Side-chain substitutions in a nanobody designed against a bacterial YdhR family protein

The site on this bacterial YdhR family protein posed the problem of recognizing a surface with little charge. Made largely of loops, with short stretches of helix and strand, it offered aliphatic side chains, a cysteine, uncharged polar groups and exposed backbone. A binder at such a site has to rely on shape and hydrogen bonds more than on salt bridges.

Target sequence: MRAILVLWNLSSGSNATFEQLRDYLRNESIARFSAMPGLRQKTWISNPETGLWGAMYLFETAEQARELASHICTGRVAQLTGLVPATIEQFDVEAVTEGQHAGTGLLTIGLAR

Starting nanobody sequence: QLQLVETGGGLVKPGGSLRLSCVVSGFNIRHFWMAWVRQAPGKELEWVSSIVIILSSTYYEDSVKGRFTISTDNAKNTLYLQMSSLKPEDTAVYYCARTRVLGGPSDFKIQHWGQGTQVTVSS

Predicted complex (target, then binder):
């Protein structure tokens, strides 16, 4: 199992807004990645105070993670922001656990906001 | 305050070499798709080459593959185009550009570009 972290830094010279990225997330991205073969989980993350937008992906195979990485610079976030990612990093997954709130819907498919 | 300044153009005989430089200020080139484009007299703007620094990926128009090399010096925020085996068909004004990708390395909109540098390949 392979993880990939992708972060975009909007402070690098993008006119794109977090609201535009949330619109893409809401209207297209969740459905697209929910249907993606080999993707076990995607967590979208942001820090508007530092200008960061991104996601952590959890793939079944390193090949699937490499395939995502090879296309990320031409994807919809690149198109919307006019940027390339500030961070593209891959990791082997050592372990996964759920905390004491497992089964309460903590990891809910869809918007957290 | 964004500036892209191309230099290194000139007159060269067929088969010759030139190195174009583009010094960038006002943004960091590693955060963008960067490209060389050219315009020959009476012709439309033509994509030549692109680079994505974070992936170490370079892309070339078919007619320049094997003759041109795009590169960067990230410490100097500078983009280069090394041109060799130059042909009369390479005669153009060359522009350094920051681009917004639409679907691929040759499918983009220019966000910012310089004033260009003239390359003339003639006997």
């Amino acid at each position: 199992m392979r993880a990939i972290l992708v972060l975009w830094n909007l402070s690098s010279g993008s006119n794109a807004t977090f609201e535009q990225l949330r619109d893409y997330l809401r209207n297209e991205s969740i459905a697209r990645f929910s249907a993606m073969p080999g993707l076990r989980q995607k967590t979208w993350i942001s820090n508007p105070e530092t200008g960061l937008w991104g996601a952590m992906y959890l793939f079944e195979t390193a090949e699937q993670a490499r395939e995502l990485a090879s296309h990320i610079c031409t994807g919809r976030v690149a198109q919307l922001t006019g940027l390339v990612p500030a961070t593209i990093e891959q990791f082997d997954v050592e372990a996964v656990t759920e905390g004491q709130h497992a089964g309460t819907g903590l990891l809910t498919i869809g918007l957290a906001r | 305050q964004l500036q892209l300044v191309e230099t290194g153009g000139g007159l060269v005989k067929p088969g010759g070499s030139l190195r174009l430089s583009c010094v960038v200020s006002g943004f960091n080139i590693r955060h963008f798709w960067m490209a060389w484009v050219r315009q020959a007299p009476g012709k439309e703007l033509e994509w030549v080459s692109s680079i994505v620094i974070i992936l170490s990926s370079t892309y070339y128009e078919d007619s320049v593959k094997g003759r041109f090399t795009i590169s960067t010096d990230n410490a100097k925020n500078t983009l280069y185009l090394q041109m060799s085996s130059l042909k009369p068909e390479d005669t153009a004004v060359y522009y350094c550009a920051r681009t917004r990708v639409l679907g691929g390395p040759s499918d983009f909109k220019i966000q910012h570009w310089g004033q260009g540098t003239q390359v003339t390949v003639s006997s």

All structures and binding effects were predicted by computation, and none was measured. Residues were numbered sequentially along each chain, without an antibody numbering scheme.

In CDR1 of the starting model, His31 hydrogen-bonded to target Ser12 and paired backbones with target Val84, while Phe32 lay against target Ser12, Gly13 and Leu83. Trp33 hydrogen-bonded to the backbone of target Cys73 and covered that residue, Thr74 and Val84. In CDR2, Val52, Ile54 and Leu55 met the target patch around Cys73, Val84 and Ile88. In CDR3, Arg98, Arg100, Val101 and Leu102 reached target Gly13, Thr74, Ala78, Gln79 and Gly82. Each design was made from, and compared with, the best one so far, called the working design. Below, residues belong to the binder unless assigned to the target.

(1) The design carrying His31Asn, Thr99Leu and Arg100Lys scored above the start and became the working design. Asn31 kept the hydrogen bonds to target Ser12 and Val84, Lys100 rested against target Gly82 as arginine had, and residue 99 still only grazed that glycine. Pro105 gained contact with target Thr74, but Val52, Val101 and Leu102 lost interactions with target Val84, Ala78 and Gln79, respectively. These contacts did not explain the gain.

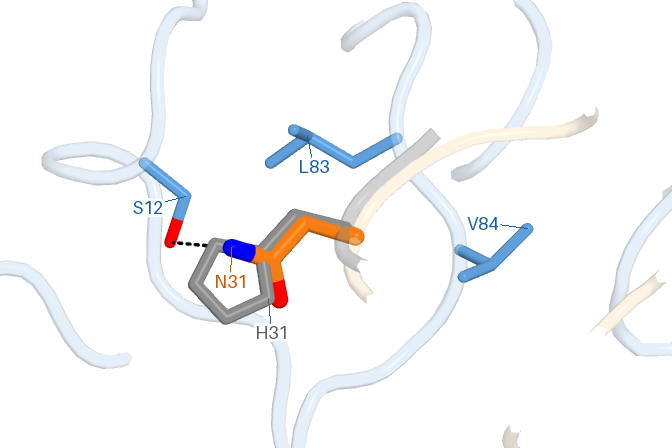
His31Asn is shown with the old side chain in gray, the new one in orange, and target Ser12, Leu83 and Val84 in blue. In every panel, a dashed line is a polar contact in that particular model; the text counts only contacts that most of the models share.

(2) Arg30Tyr, Phe32Val and Gly103Ser together were predicted to impair binding severely. Arg30 had hydrogen-bonded to the backbone of target Ala86, Phe32 had covered target Gly13, Gly82 and Leu83, and Gly103 had brushed target Gln79. The variant could not be placed reliably. Valine may have been too short to replace a ring lying over exposed glycines, although the other substitutions could also have contributed.

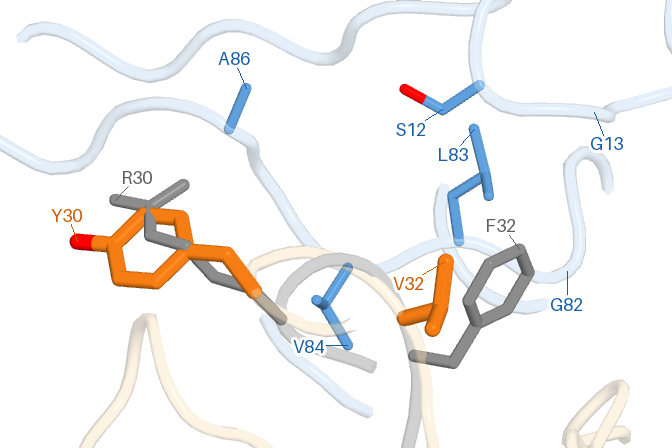
Phe32Val and Arg30Tyr are shown with target Ser12, Gly13, Gly82, Leu83, Val84 and Ala86.

(3) With Leu55Val and Asp107Lys, predicted binding was stronger, and both were carried forward. The shorter Val55 still reached target Cys73, and Val52 regained its contact with target Val84. Residue 107 made no lasting contact as either aspartate or lysine, so any benefit from the charge reversal was presumably indirect.

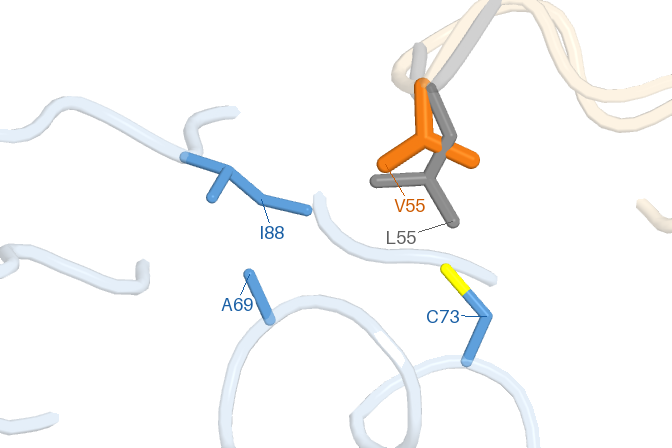
Leu55Val is shown near target Ala69, Cys73 and Ile88.

(4) Pro105Thr with Phe108Asn scored far below the working design. Both original residues had only skimmed target Thr74, and neither replacement held a steady contact. Such light contacts hardly accounted for so large a loss. One possibility was that the phenylalanine supported the conformation of CDR3 in a way that a small polar side chain could not.

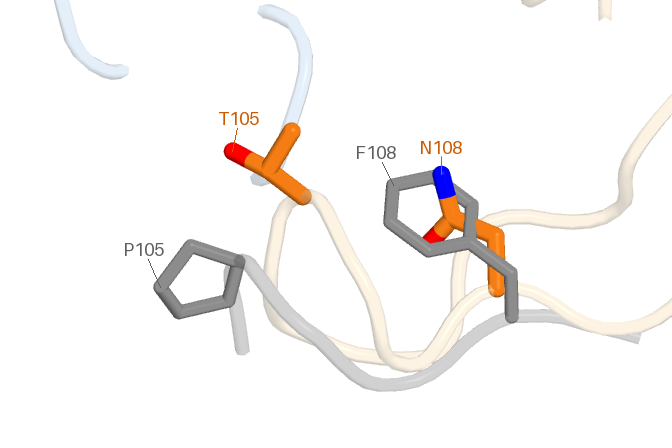
Pro105Thr and Phe108Asn are shown with the old binder laid onto the new pose and no target residue near enough to draw.

(5) The reversions Asn31His and Lys100Arg left predicted binding essentially unchanged and were not kept. Histidine made the same bonds to target Ser12 and Val84 as asparagine. Arg100 added hydrogen bonds to the backbone of target Gln79 and Leu80, while Phe32 lost contact with target Gly82. The tie suggested that Thr99Leu had mattered in design 1, although it was never tested alone.

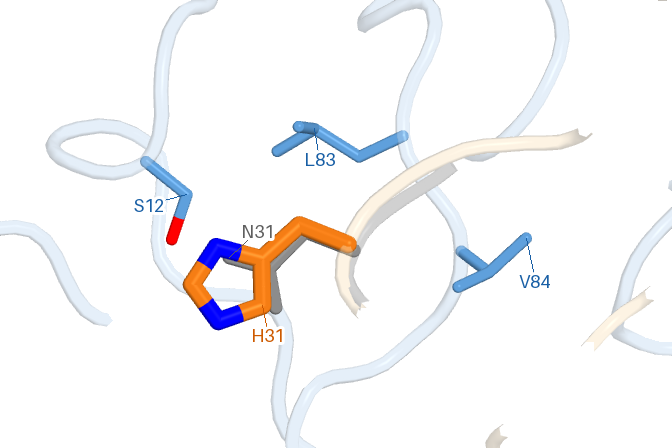
Asn31His is shown beside target Ser12, Leu83 and Val84.

(6) Asn31His, Val55Leu and Lys100Arg scored about level with the working design, which was retained. His31 and Arg100 behaved as in design 5, and Leu55 reached target Ile88 as well as Cys73, to no evident advantage. This design differed from the start only by Thr99Leu and Asp107Lys. That pair therefore appeared sufficient for the gains so far, despite making almost no direct contact.

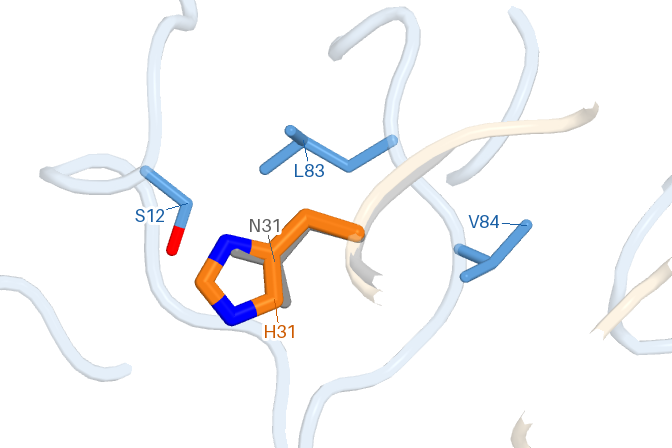
Asn31His in design 6 is shown with target Ser12, Leu83 and Val84.

(7) The design with Val52Ile and Gly103Ala was predicted to bind more weakly. Ile52 met target Cys73 and Val84 just as valine had, and residue 103 stayed in marginal contact with target Gln79, so the contacts revealed no cause. An extra methyl group might have crowded position 52, or the loss of glycine might have restricted the CDR3 backbone.

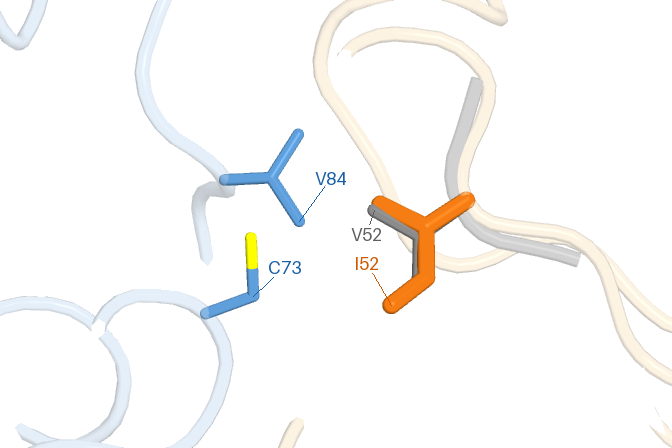
Val52Ile is shown with target Cys73 and Val84.

(8) Val52Phe combined with Val101Ser was far inferior by the score. Val52 had sat against target Cys73 and Val84, and Val101 against target Thr74 and Gln79, but the variant gave no dependable model of the complex. The ring may have been too bulky at position 52, while serine removed nonpolar surface at position 101. These effects could not be separated.

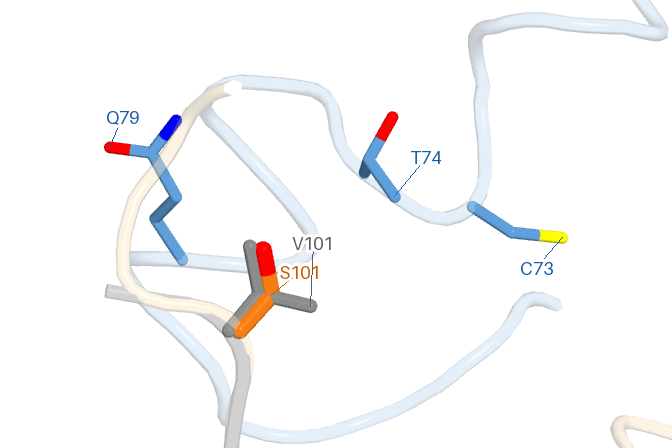
Val101Ser is shown near target Cys73, Thr74 and Gln79, with the variant laid onto the earlier design's pose.

(9) After Arg30Asn and Phe108Ser, predicted binding was much weaker. In this comparison Arg30 had only light contact with target Val84 and Ala86, as did Phe108 with target Thr74, and the variant's position was uncertain. As in design 4, a large loss accompanied removal of Phe108, consistent with a structural role, though Arg30 could also have mattered.

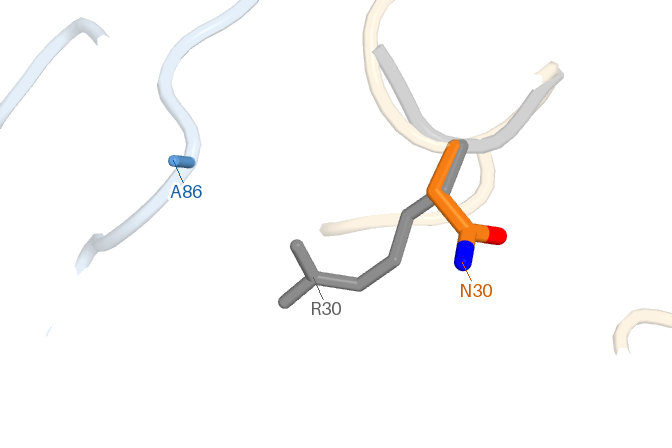
Arg30Asn is shown beside target Ala86.

(10) Val55Ile and Lys107Asn made no appreciable difference to the score and were not adopted. Isoleucine contacted target Cys73, as valine and leucine had, and Asn107, like lysine, had no persistent partner. A positive charge at position 107 thus seemed unnecessary, and the gain in design 3 may have come from removing the aspartate.

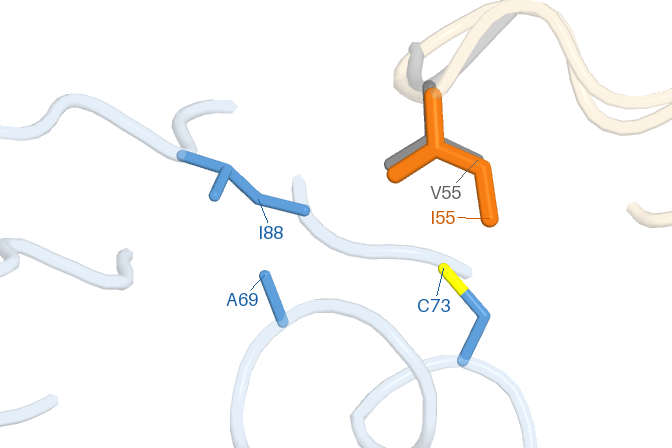
Val55Ile is shown near target Ala69, Cys73 and Ile88.

(11) The pair Ile54Phe and Phe108Leu scored far below the working design. Ile54 had fitted against the aliphatic side chains of target Val84 and Ile88, whereas Phe108 lay at the fringe of target Thr74. No trustworthy arrangement emerged for the variant. A rigid ring may have suited position 54 poorly, or leucine may have failed to replace the ring at position 108.

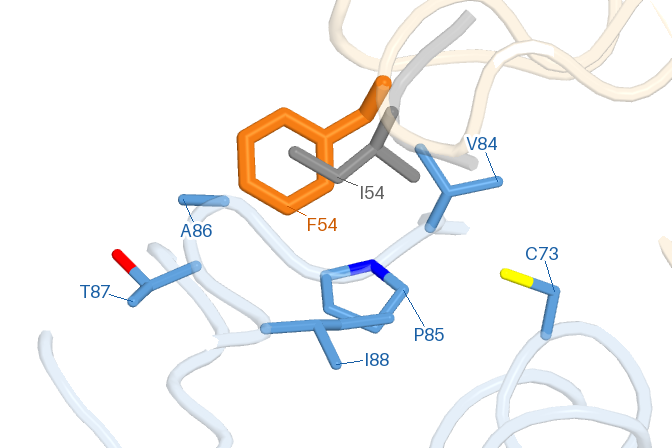
Ile54Phe is shown with target Cys73 and the stretch from Val84 to Ile88.

(12) With Asn31Thr, Gly104Gln and Pro105Asn, predicted binding was about the same, and the working design stood. Thr31 lost the hydrogen bond to target Ser12 but still touched it and kept the backbone pairing with target Val84. Gln104 grazed target Thr74 in addition to Gln79, and Asn105 gave up proline's faint contact with target Thr74. Both the lost hydrogen bond and the proline appeared dispensable, pointing further toward Phe108Asn as the liability in design 4.

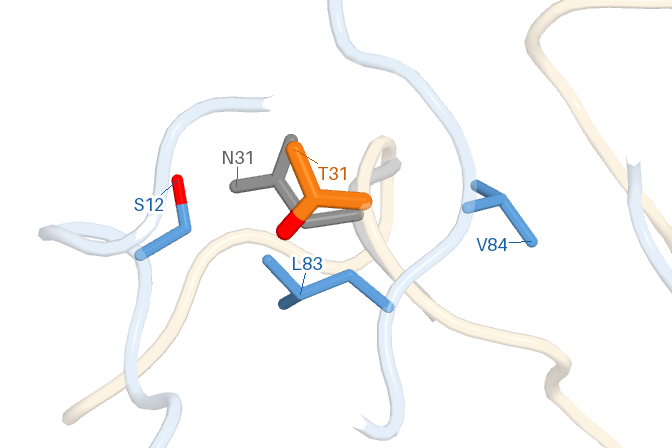
Asn31Thr is shown beside target Ser12, Leu83 and Val84.

(13) Trp33Val and Gly103Asn were predicted to impair binding greatly. Tryptophan had hydrogen-bonded to the backbone of target Cys73 and spanned target Cys73, Thr74 and Val84. Valine kept only a glancing contact with the last of these, which Val52 also ceased to engage. Asn103 lightly touched target Arg76 as well as Gln79. Loss of the indole, which combines a broad face with a hydrogen-bond donor, was the likeliest cause, although it was not isolated.

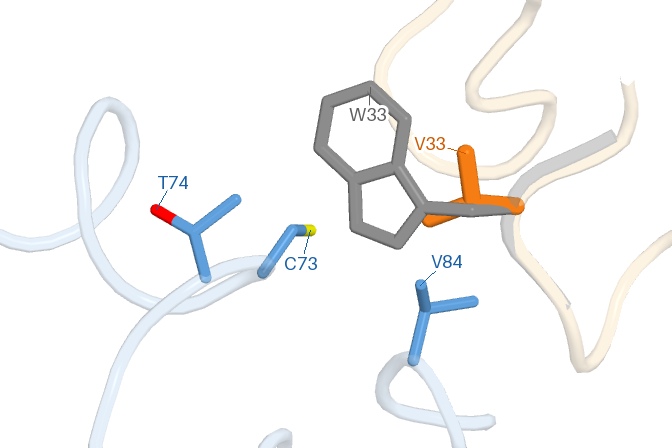
Trp33Val is shown with target Cys73, Thr74 and Val84.

(14) The design bearing Phe32Ser and Val52Tyr was predicted to bind far more weakly. Phe32 had lain over target Gly13, Gly82 and Leu83, and Val52 against target Cys73 and Val84; the new contacts could not be modelled reliably. The result echoed designs 2 and 8, which had respectively removed the ring at position 32 and introduced one at position 52.

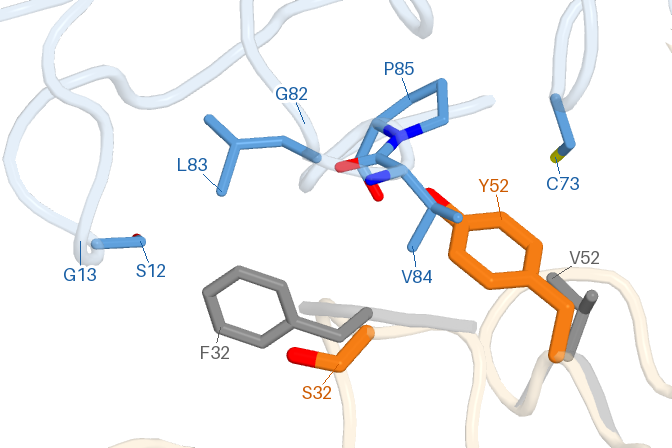
Phe32Ser and Val52Tyr are shown near target Gly13, Cys73, Gly82, Leu83 and Val84, with the variant laid onto the earlier design's pose.

(15) Asn31Phe with Gly104Leu was comparable by the score and was not carried forward. Phe31 lost the hydrogen bond to target Ser12 but stayed against it, reached target Ala86 and preserved the backbone bond to target Val84. The slight contact of residue 104 moved from target Gln79 to Thr74. Lys100 gained a hydrogen bond to the backbone of target Gln79, while Val101 lost contact with that residue. The tolerance of position 31 suggested that its backbone mattered more than its side chain.

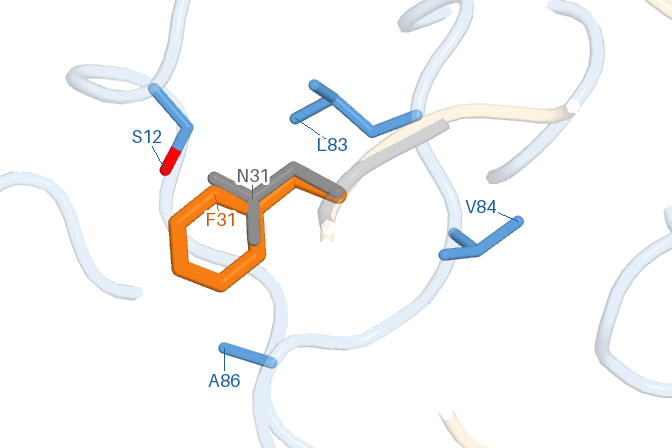
Asn31Phe is shown with target Ser12, Leu83, Val84 and Ala86.

(16) Val101Pro and Pro105Gly were predicted to improve binding, and both were kept. Pro101 lay against target Thr74 and Ala78, whereas valine had met target Thr74 and Gln79. Gly105 lost proline's marginal contact with target Thr74. The compact ring at position 101 may have suited these small side chains or stiffened the loop at its point of contact, but added freedom at position 105 could also have helped.

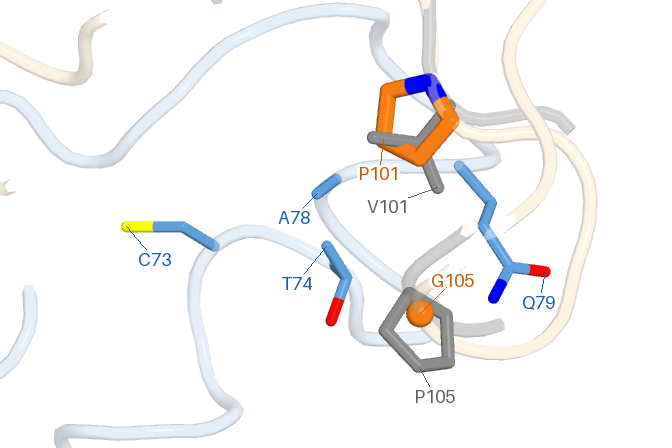
Val101Pro and Pro105Gly are shown with target Cys73, Thr74, Ala78 and Gln79.

Design 16 was the best overall, scoring far above the start with a confidently predicted interface. It carried His31Asn, Leu55Val, Thr99Leu, Arg100Lys, Val101Pro, Pro105Gly and Asp107Lys.

Final nanobody sequence: QLQLVETGGGLVKPGGSLRLSCVVSGFNIRNFWMAWVRQAPGKELEWVSSIVIIVSSTYYEDSVKGRFTISTDNAKNTLYLQMSSLKPEDTAVYYCARLKPLGGGSKFKIQHWGQGTQVTVSS

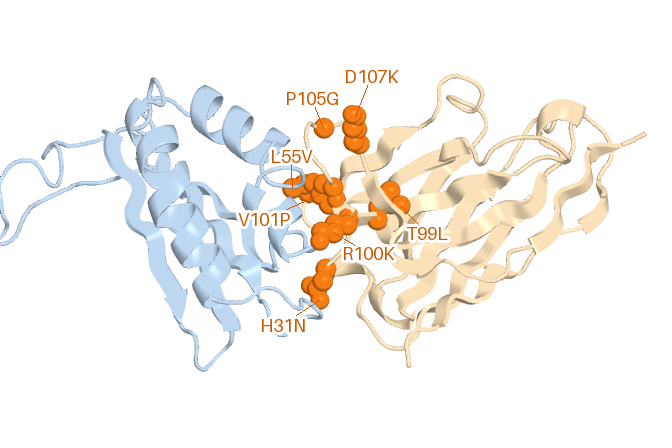
The final complex is shown with the target in pale blue, the binder in pale orange and the side chains that differ from the start as orange spheres.

Overall, the predictions favored a mostly nonpolar interface secured by hydrogen bonds to the target's backbone. Its apparent core was Phe32 over target Gly13, Gly82 and Leu83, Trp33 across target Cys73, Thr74 and Val84, and the branched aliphatic Val52 and Ile54 on the target patch of Cys73, Val84 and Ile88. Position 31 paired with the backbone of target Val84 whether it held histidine, asparagine, threonine or phenylalanine. Position 55 accepted valine, leucine or isoleucine, and position 100 lysine or arginine. Elsewhere in CDR3, the predictions favored Pro101 together with Gly105, and Leu99 together with lysine or asparagine at position 107.

They disfavored designs that shrank the aromatic residues at 32 or 33, enlarged those at 52 or 54, put serine at 101, or replaced Arg30, Gly103 or Phe108. Each of these substitutions was made alongside others, so the individual liabilities remained inferences.